# Substitutions in a minibinder against a SnoaL-like domain-containing protein

The target was a SnoaL-like domain-containing protein.

Target sequence: MHPFRKAVEERDVTAVEAMLADTVVFTSPVVFKPYVGKAITAALLRGVLRVFEDFRYIREIADGNGRDHAFVFEATIAGASGASGKKVMGCDFLHFNEDGLIDDFMVMVRPMSGAMALSEAMGAQFDRIQQEALELAQQFAGA

Starting binder sequence: SVAETISFLGIILEVLKALKENFEFLAEYTEETDPGGVNSPKAKAYWAKVKEIKAKIKATEALKKATEGLQ

Here is the predicted structure of the unmutated complex.
Amino acid sequence: MHPFRKAVEERDVTAVEAMLADTVVFTSPVVFKPYVGKAITAALLRGVLRVFEDFRYIREIADGNGRDHAFVFEATIAGASGASGKKVMGCDFLHFNEDGLIDDFMVMVRPMSGAMALSEAMGAQFDRIQQEALELAQQFAGA
Amino acid sequence: SVAETISFLGIILEVLKALKENFEFLAEYTEETDPGGVNSPKAKAYWAKVKEIKAKIKATEALKKATEGLQ
């Protein structure tokens, strides 16, 4: 099993964060402008893991040199009321640099109802994500 | 330090701008898909969020500019 897949499925945020290059570019499935930097990317991933239920990767595609990977996933977006949520499928497209660290992380999702639910749930996480990004920026600068 | 404050305000602005884009998407899509169109209560709530975020961006940009003047 690829180390990234193992870390995400185990919800091991520290392991995921350790795989990110300082210069990582993160492209979310609903916001056109990418985010740049390890701290904001790590905070966004923490937020995503909080809103995904029953998350699992179902398919992997890798190029011949092992630098580009696609990880197809399924998940349910947690409902505000705790009732049944919206199902989503997506793909994490990752590029690994020469040091084996992720320097590009692009996510695509389907269907539109799942993307809408994800967008709304992530919006509700915003204050916490911002606070975590600032804390992580300070923590990573100290490492 | 002044340099660290400027860096943190940059992170805050990046997050706020992304959040604004997120709610703009929700608002526009809801106007196109909800029976009420531009009068949809859900779309209006999303546009209200966009307005709040714009105010925070403006305040944060002003603070960042003022902080840069201390260098």

All structures and outcomes described here were computed predictions, and none was measured in an experiment.

## 1. Glu14 to Pro

In the starting design, which served as the first parent, Glu14 of helix 1 lightly brushed the target's Tyr35, Val36 and Ile40. Replacing it with proline was predicted to be harmful. The variant could not be placed confidently on the target. Proline lacks the amide hydrogen that a helix needs for backbone hydrogen bonding, so it probably distorted the main binding helix.

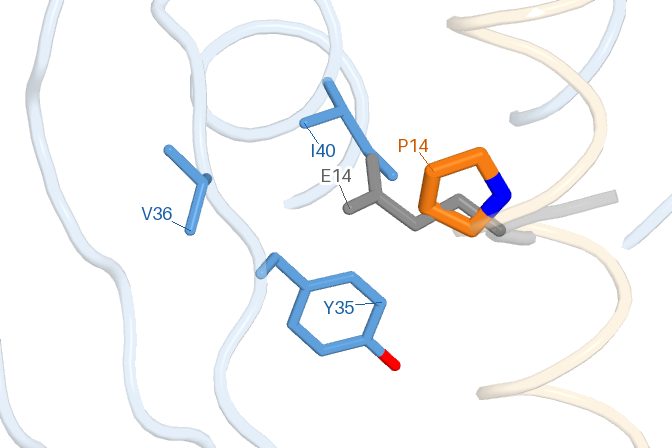
Glu14 to Pro, with the old side chain in gray, the new one in orange, and target residues Tyr35, Val36 and Ile40 in blue. Each close-up shows one of several predicted models, with close polar atoms joined by dashes; some don't hold up in repeat predictions, and the text doesn't count them.

## 2. Tyr46 to Asn

Tyr46, on the binder's second helix, formed a hydrogen bond with target Glu120. Asparagine here was predicted to be harmful, and no reliable complex emerged. Although asparagine can donate hydrogen bonds, it was probably too short to reach the glutamate.

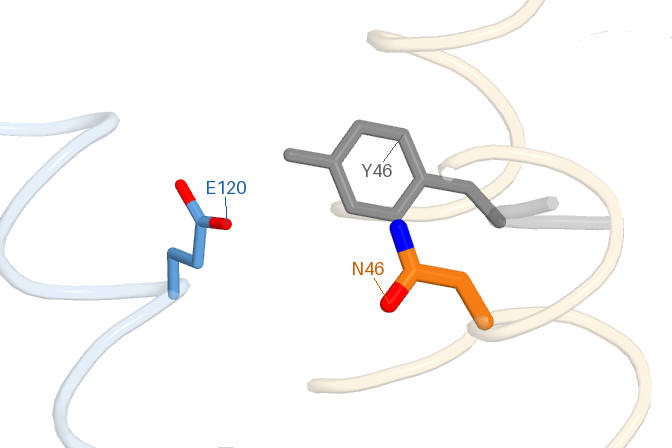
Tyr46 to Asn, beside target Glu120.

## 3. Glu21 to Asp and Asn22 to Ile

On helix 1, Glu21 lay against target Val31 and Phe32 and hydrogen-bonded to the loop backbone at Phe32 and Lys33. Its neighbor Asn22 bonded to both the backbone and side chain of target Ser119. Together, the substitutions were predicted to be harmful, leaving the binding mode uncertain. Aspartate shortens the reach and isoleucine's side chain cannot form hydrogen bonds, so either could have been responsible.

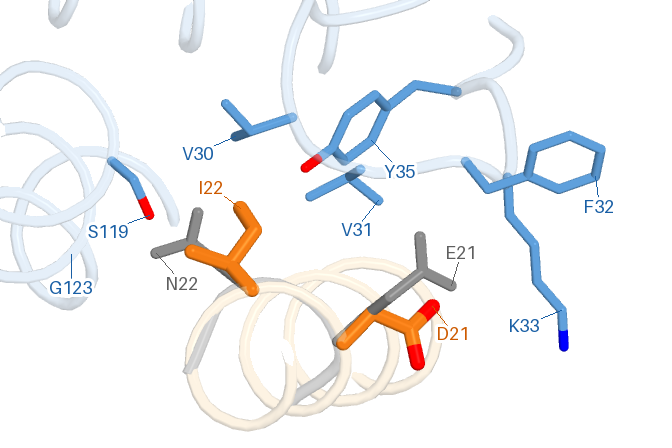
Glu21 to Asp and Asn22 to Ile, overlaid on the parent's pose, with target residues including Val31, Phe32, Lys33 and Ser119.

## 4. Thr30 to Met

Thr30, late in helix 1, made only glancing contact with target Met116. The prediction for methionine was harmful, with no dependable placement of the binder. So marginal a contact does not explain the result.

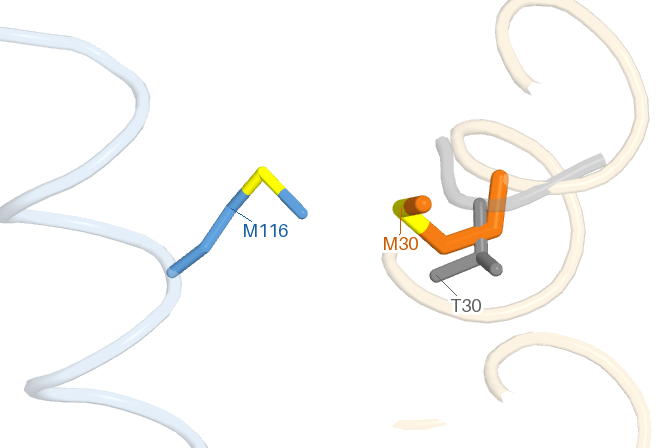
Thr30 to Met, near target Met116.

## 5. Leu16 to Pro

Leu16 sat midway along helix 1 and just grazed target Gln130. Proline was predicted to be harmful at this position, and the complex lacked a well-defined arrangement. With little direct contact to lose, disruption of the helix was the likelier cause.

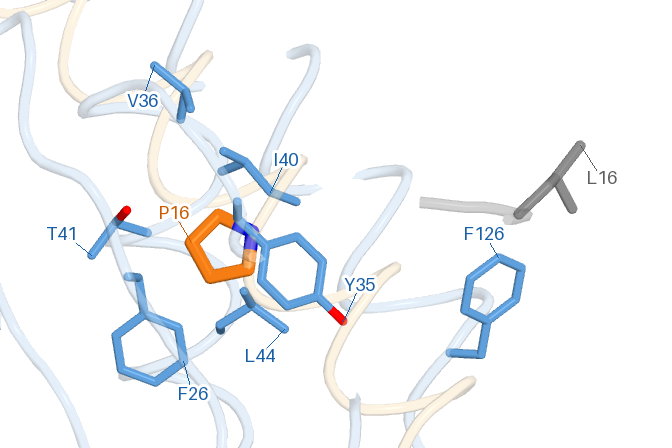
Leu16 to Pro, superimposed on the parent's pose, with target residues including Tyr35, Ile40, Leu44 and Phe126.

## 6. Ala18 to Lys and Leu26 to Ile

Ala18 of helix 1 rested against target Tyr35, while Leu26, about two turns along, met target Met116, Ser119 and Glu120. This pair of substitutions was predicted to be harmful and gave no trustworthy bound structure. Lysine may have brought charge into a nonpolar spot, or the β-branched isoleucine may have fitted poorly. The two effects could not be separated.

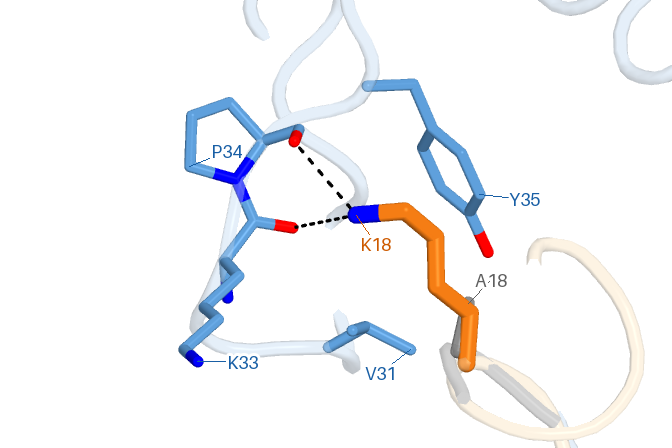
Ala18 to Lys, with target Val31, Lys33, Pro34 and Tyr35.

## 7. Tyr46 to Phe

This substitution kept the ring of binder Tyr46 but removed the hydroxyl that bonded to target Glu120. It was predicted to be harmful, and the binder's position became uncertain. A ring alone was apparently insufficient. Taken with the asparagine variant, this suggested a need for a hydrogen-bond donor on a long side chain.

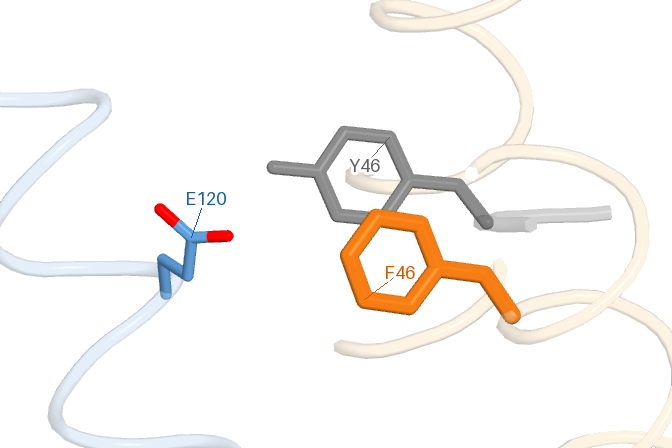
Tyr46 to Phe, beside target Glu120.

## 8. Leu26 to Tyr

Binder Leu26 nestled against a target helix at Met116, Ser119 and Glu120. Exchanging it for tyrosine had a harmful predicted effect. No convincing complex was obtained, perhaps because the large, rigid ring could not fit the space that leucine occupied.

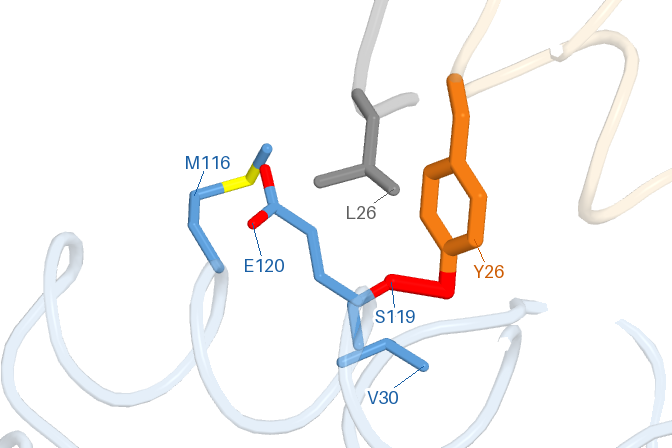
Leu26 to Tyr, with target Val30, Met116, Ser119 and Glu120.

## 9. Ala18 to Leu

The parent was still the starting design, whose Ala18 offered only a methyl group to target Tyr35. Leucine was predicted to be very helpful, and this variant became the parent.

Leu18 kept the contact with Tyr35, added a backbone hydrogen bond to it and reached target Leu44. Other binder residues also engaged Tyr35: Glu14 by packing, Lys17 by a backbone hydrogen bond and Glu21 by a hydrogen bond. In exchange, Glu21 lost its hold on target Phe32, and binder Ile12 its packing against target Gln130. The larger nonpolar side chain probably filled space that alanine had left empty and settled the helix against the target's loop.

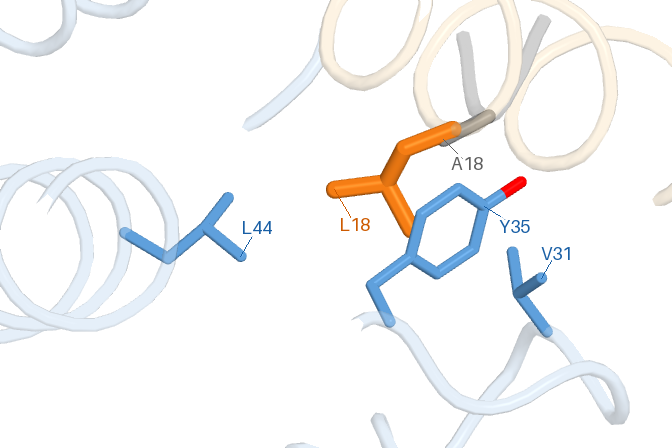
Ala18 to Leu, with target Val31, Tyr35 and Leu44.

## 10. Leu26 to Glu

In the new parent, Leu26 still lay against target Met116, Ser119 and Glu120. Glutamate was predicted to be severely harmful, and the variant had no clear seat on the target. It probably sacrificed nonpolar packing while placing a negative charge beside Glu120.

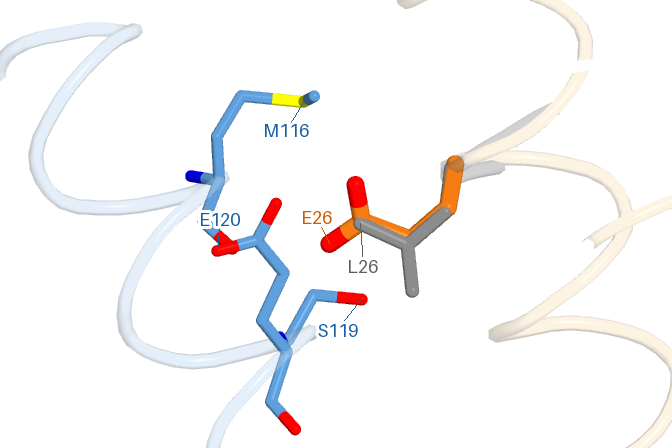
Leu26 to Glu, overlaid on the parent's pose, with target Met116, Ser119 and Glu120.

## 11. Phe8 to Ala

Phe8, early in helix 1, leaned on target Leu134 and Gln138. Trimming it to alanine was predicted to be harmless but brought no gain, so the parent was retained. Ala8 only skimmed Leu134, and binder Lys17 lost its backbone hydrogen bond to target Tyr35. The ring seemed to contribute little at this edge of the interface.

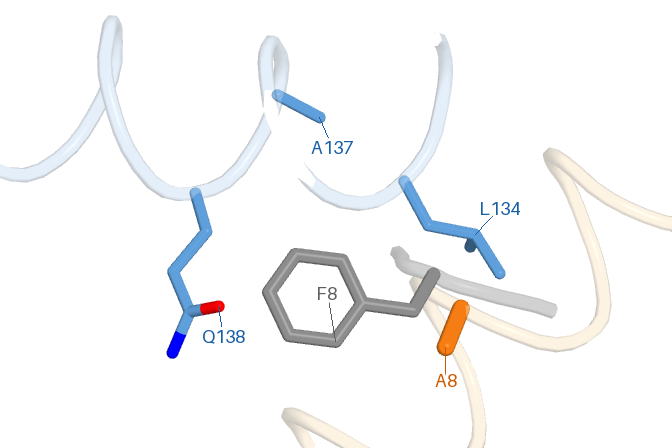
Phe8 to Ala, with target Leu134, Ala137 and Gln138.

## 12. Asn22 to Tyr

Binder Asn22 sat snugly against target Ser119, hydrogen-bonded to its backbone and hydroxyl. Tyrosine was strongly harmful in the prediction, which yielded no reliable binding mode. The bulky ring probably could neither fit here nor reproduce the bonds of the small amide.

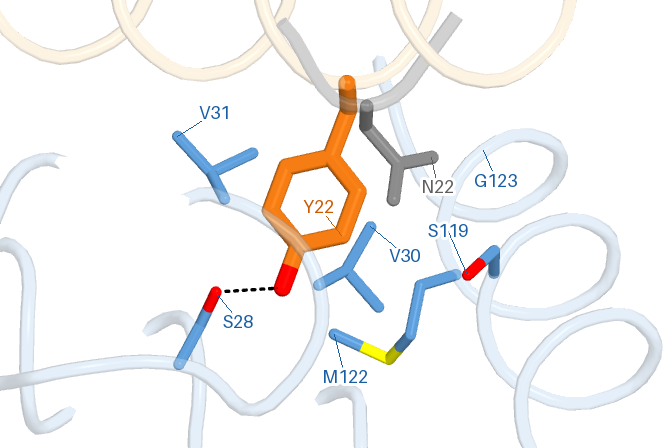
Asn22 to Tyr, with target residues including Val30, Val31, Ser119 and Met122.

## 13. Asn22 to Asp

Aspartate preserved the shape of binder Asn22 but presented a carboxylate to target Ser119 in place of an amide. This too was predicted to be very harmful, and the binder could not be positioned with confidence. Size alone therefore seemed insufficient. Asparagine can donate a hydrogen bond to a backbone carbonyl, whereas charged aspartate cannot and is costly to bury.

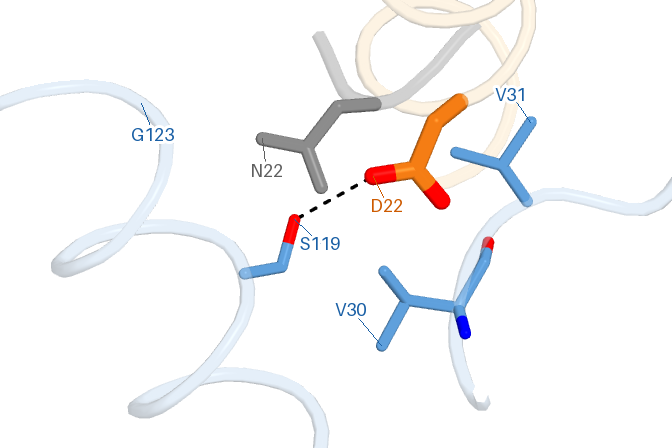
Asn22 to Asp, with target Val30, Val31, Ser119 and Gly123.

## 14. Asn22 to Phe and Phe23 to Gln

This variant altered both binder Asn22, the partner of target Ser119, and binder Phe23, which covered target Gly123. The combination was predicted to be highly harmful, with no credible complex. Loss of the asparagine could have sufficed, given the single substitutions there, so the effect of Gln23 remained unknown.

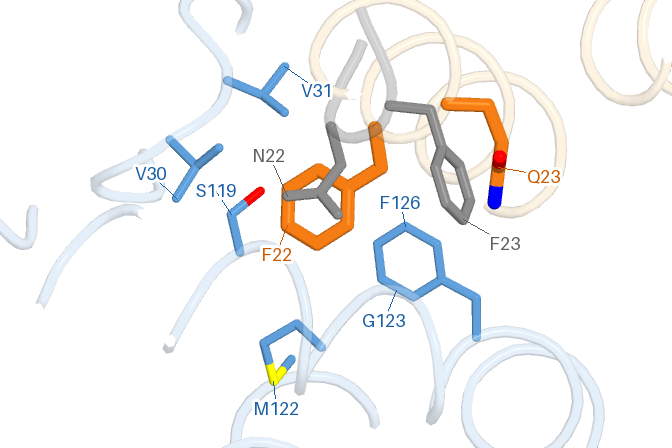
Asn22 to Phe and Phe23 to Gln, with target residues including Ser119, Met122, Gly123 and Phe126.

## 15. Phe25 to Val

In the parent, Phe25 of helix 1 spread across target Val30, Met112, Met116 and Ser119. Valine was predicted to be helpful and was carried forward alongside Leu18.

Val25 retained only the contacts with Val30 and Met116. Elsewhere, binder Phe23 gained contact with target Phe126, while binder Lys17 lost its backbone hydrogen bond to target Tyr35. The smaller side chain may have relieved crowding and let the helix sit more comfortably, even though it touched less of the target itself.

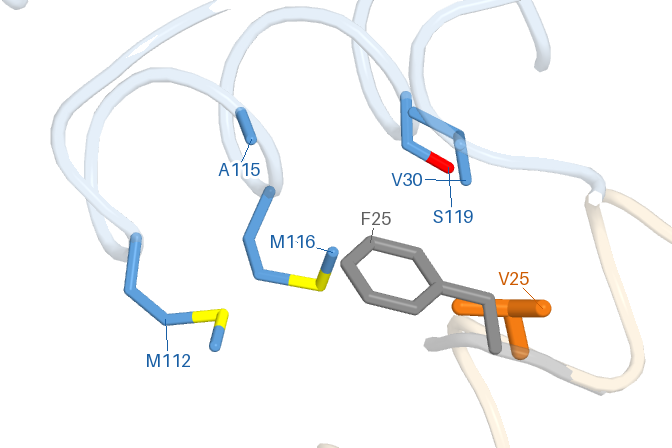
Phe25 to Val, with target Val30, Met112, Ala115, Met116 and Ser119.

## 16. Leu19 to Glu

Leu19, in the middle of helix 1, made a nonpolar contact with target Phe126. The predicted effect of glutamate was helpful, and the substitution joined the parent.

Glu19 still lay against Phe126, but its charge came close to that of target Asp127, normally an unfavorable pairing. Binder Ile11 gained contacts with target Ala133 and Leu134, and Ile12 regained target Gln130. Meanwhile, binder Leu16, Phe23 and Ile53 lost their packing against Phe126. A shift that seated the early part of helix 1 may have outweighed these costs, but the contacts gave no clear explanation.

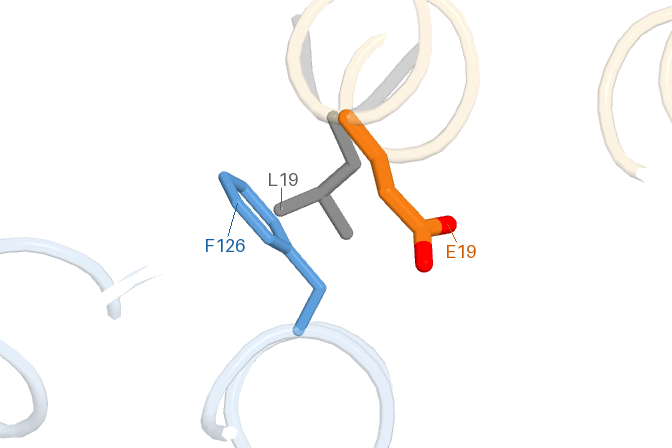
Leu19 to Glu, beside target Phe126.

## 17. Tyr46 to Arg

Tyr46 of helix 2 still donated its hydrogen bond to target Glu120. Arginine was predicted to be harmless, leaving the variant about level with the parent, which kept its tyrosine. Arg46 formed a salt bridge with Glu120, while binder Lys42 lost its own bridge to that residue, so gains and losses may have cancelled. Unlike asparagine or phenylalanine, arginine offered both reach and a donor group, which probably explained why it was tolerated.

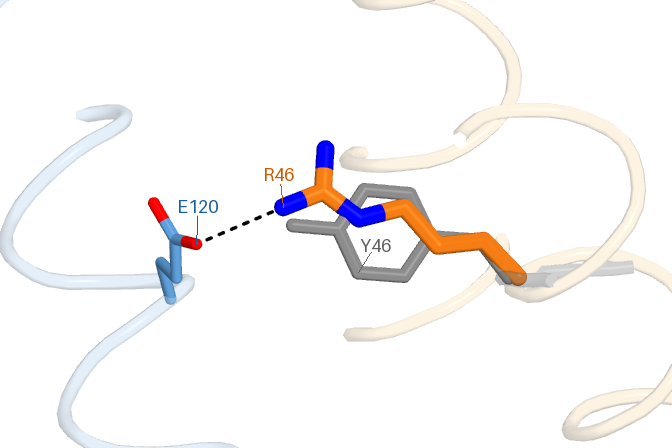
Tyr46 to Arg, beside target Glu120.

## 18. Phe8 to Ala and Lys17 to Asp

On helix 1, Phe8 contacted target Leu134 and Gln138, while Lys17 scarcely met target Lys33 and Tyr35. The two substitutions together were predicted to be helpful, and both were kept.

Ala8 made only faint contact with Leu134. Asp17 formed a salt bridge with Lys33 and both packed against and hydrogen-bonded to Tyr35, which lost its bond to binder Glu21. Because Phe8 to Ala alone had been neutral, albeit in an earlier parent, Asp17 was the likelier source of the gain. It replaced a positive charge near the target's lysine with a complementary one.

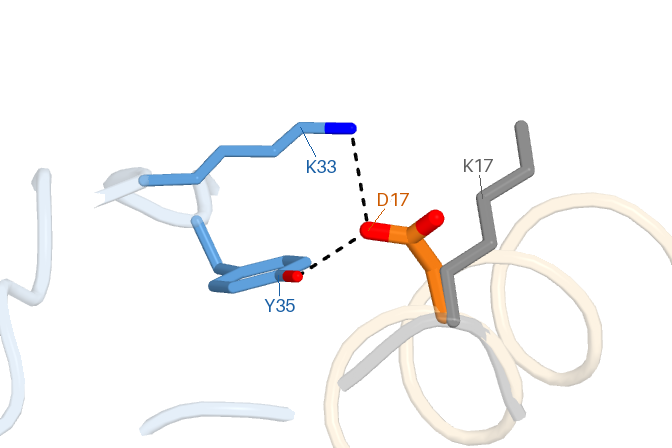
Lys17 to Asp, with target Lys33 and Tyr35.

## The final design and the target's preferences

The best design combined Phe8 to Ala, Lys17 to Asp, Ala18 to Leu, Leu19 to Glu and Phe25 to Val. It was predicted to be far better than the starting design, and its interface was modelled with confidence.

Final binder sequence: SVAETISALGIILEVLDLEKENFEVLAEYTEETDPGGVNSPKAKAYWAKVKEIKAKIKATEALKKATEGLQ

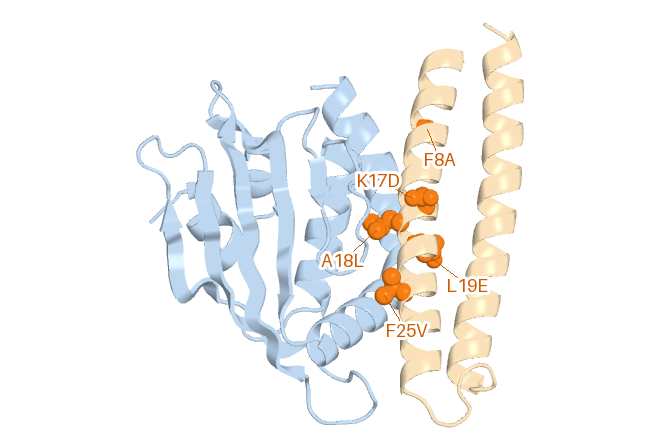
The whole final complex, with the target in pale blue, the binder in pale orange and the side chains that differ from the start as orange spheres.

The predictions favored an unbroken first helix lying between the target's loop around Tyr35 and its helical surface from Met112 to Leu134. Binder positions 18, 22 and 26 stood out. Leucine at 18 gave the largest gain and, in the final design, contacted target Val31, Tyr35, Leu44 and Phe126. Position 22 favored asparagine, hydrogen-bonded to target Ser119, and position 26 favored leucine, against target Ser119 and Glu120. Binder Ile11, Ile12, Val15, Phe23 and Tyr29 extended the packing, although none was tested alone.

Around this core, the predictions favored a long hydrogen-bond donor such as tyrosine or arginine at binder position 46, a compact nonpolar residue at 25 and probably an acidic one at 17, facing target Lys33. Glutamate was preferred to leucine at 19 for uncertain reasons, and the ring at 8 was dispensable. The predictions argued against proline within helix 1, aromatic or acidic residues at 22 and 26, methionine at 30, and side chains at 46 unable to reach and bond with target Glu120.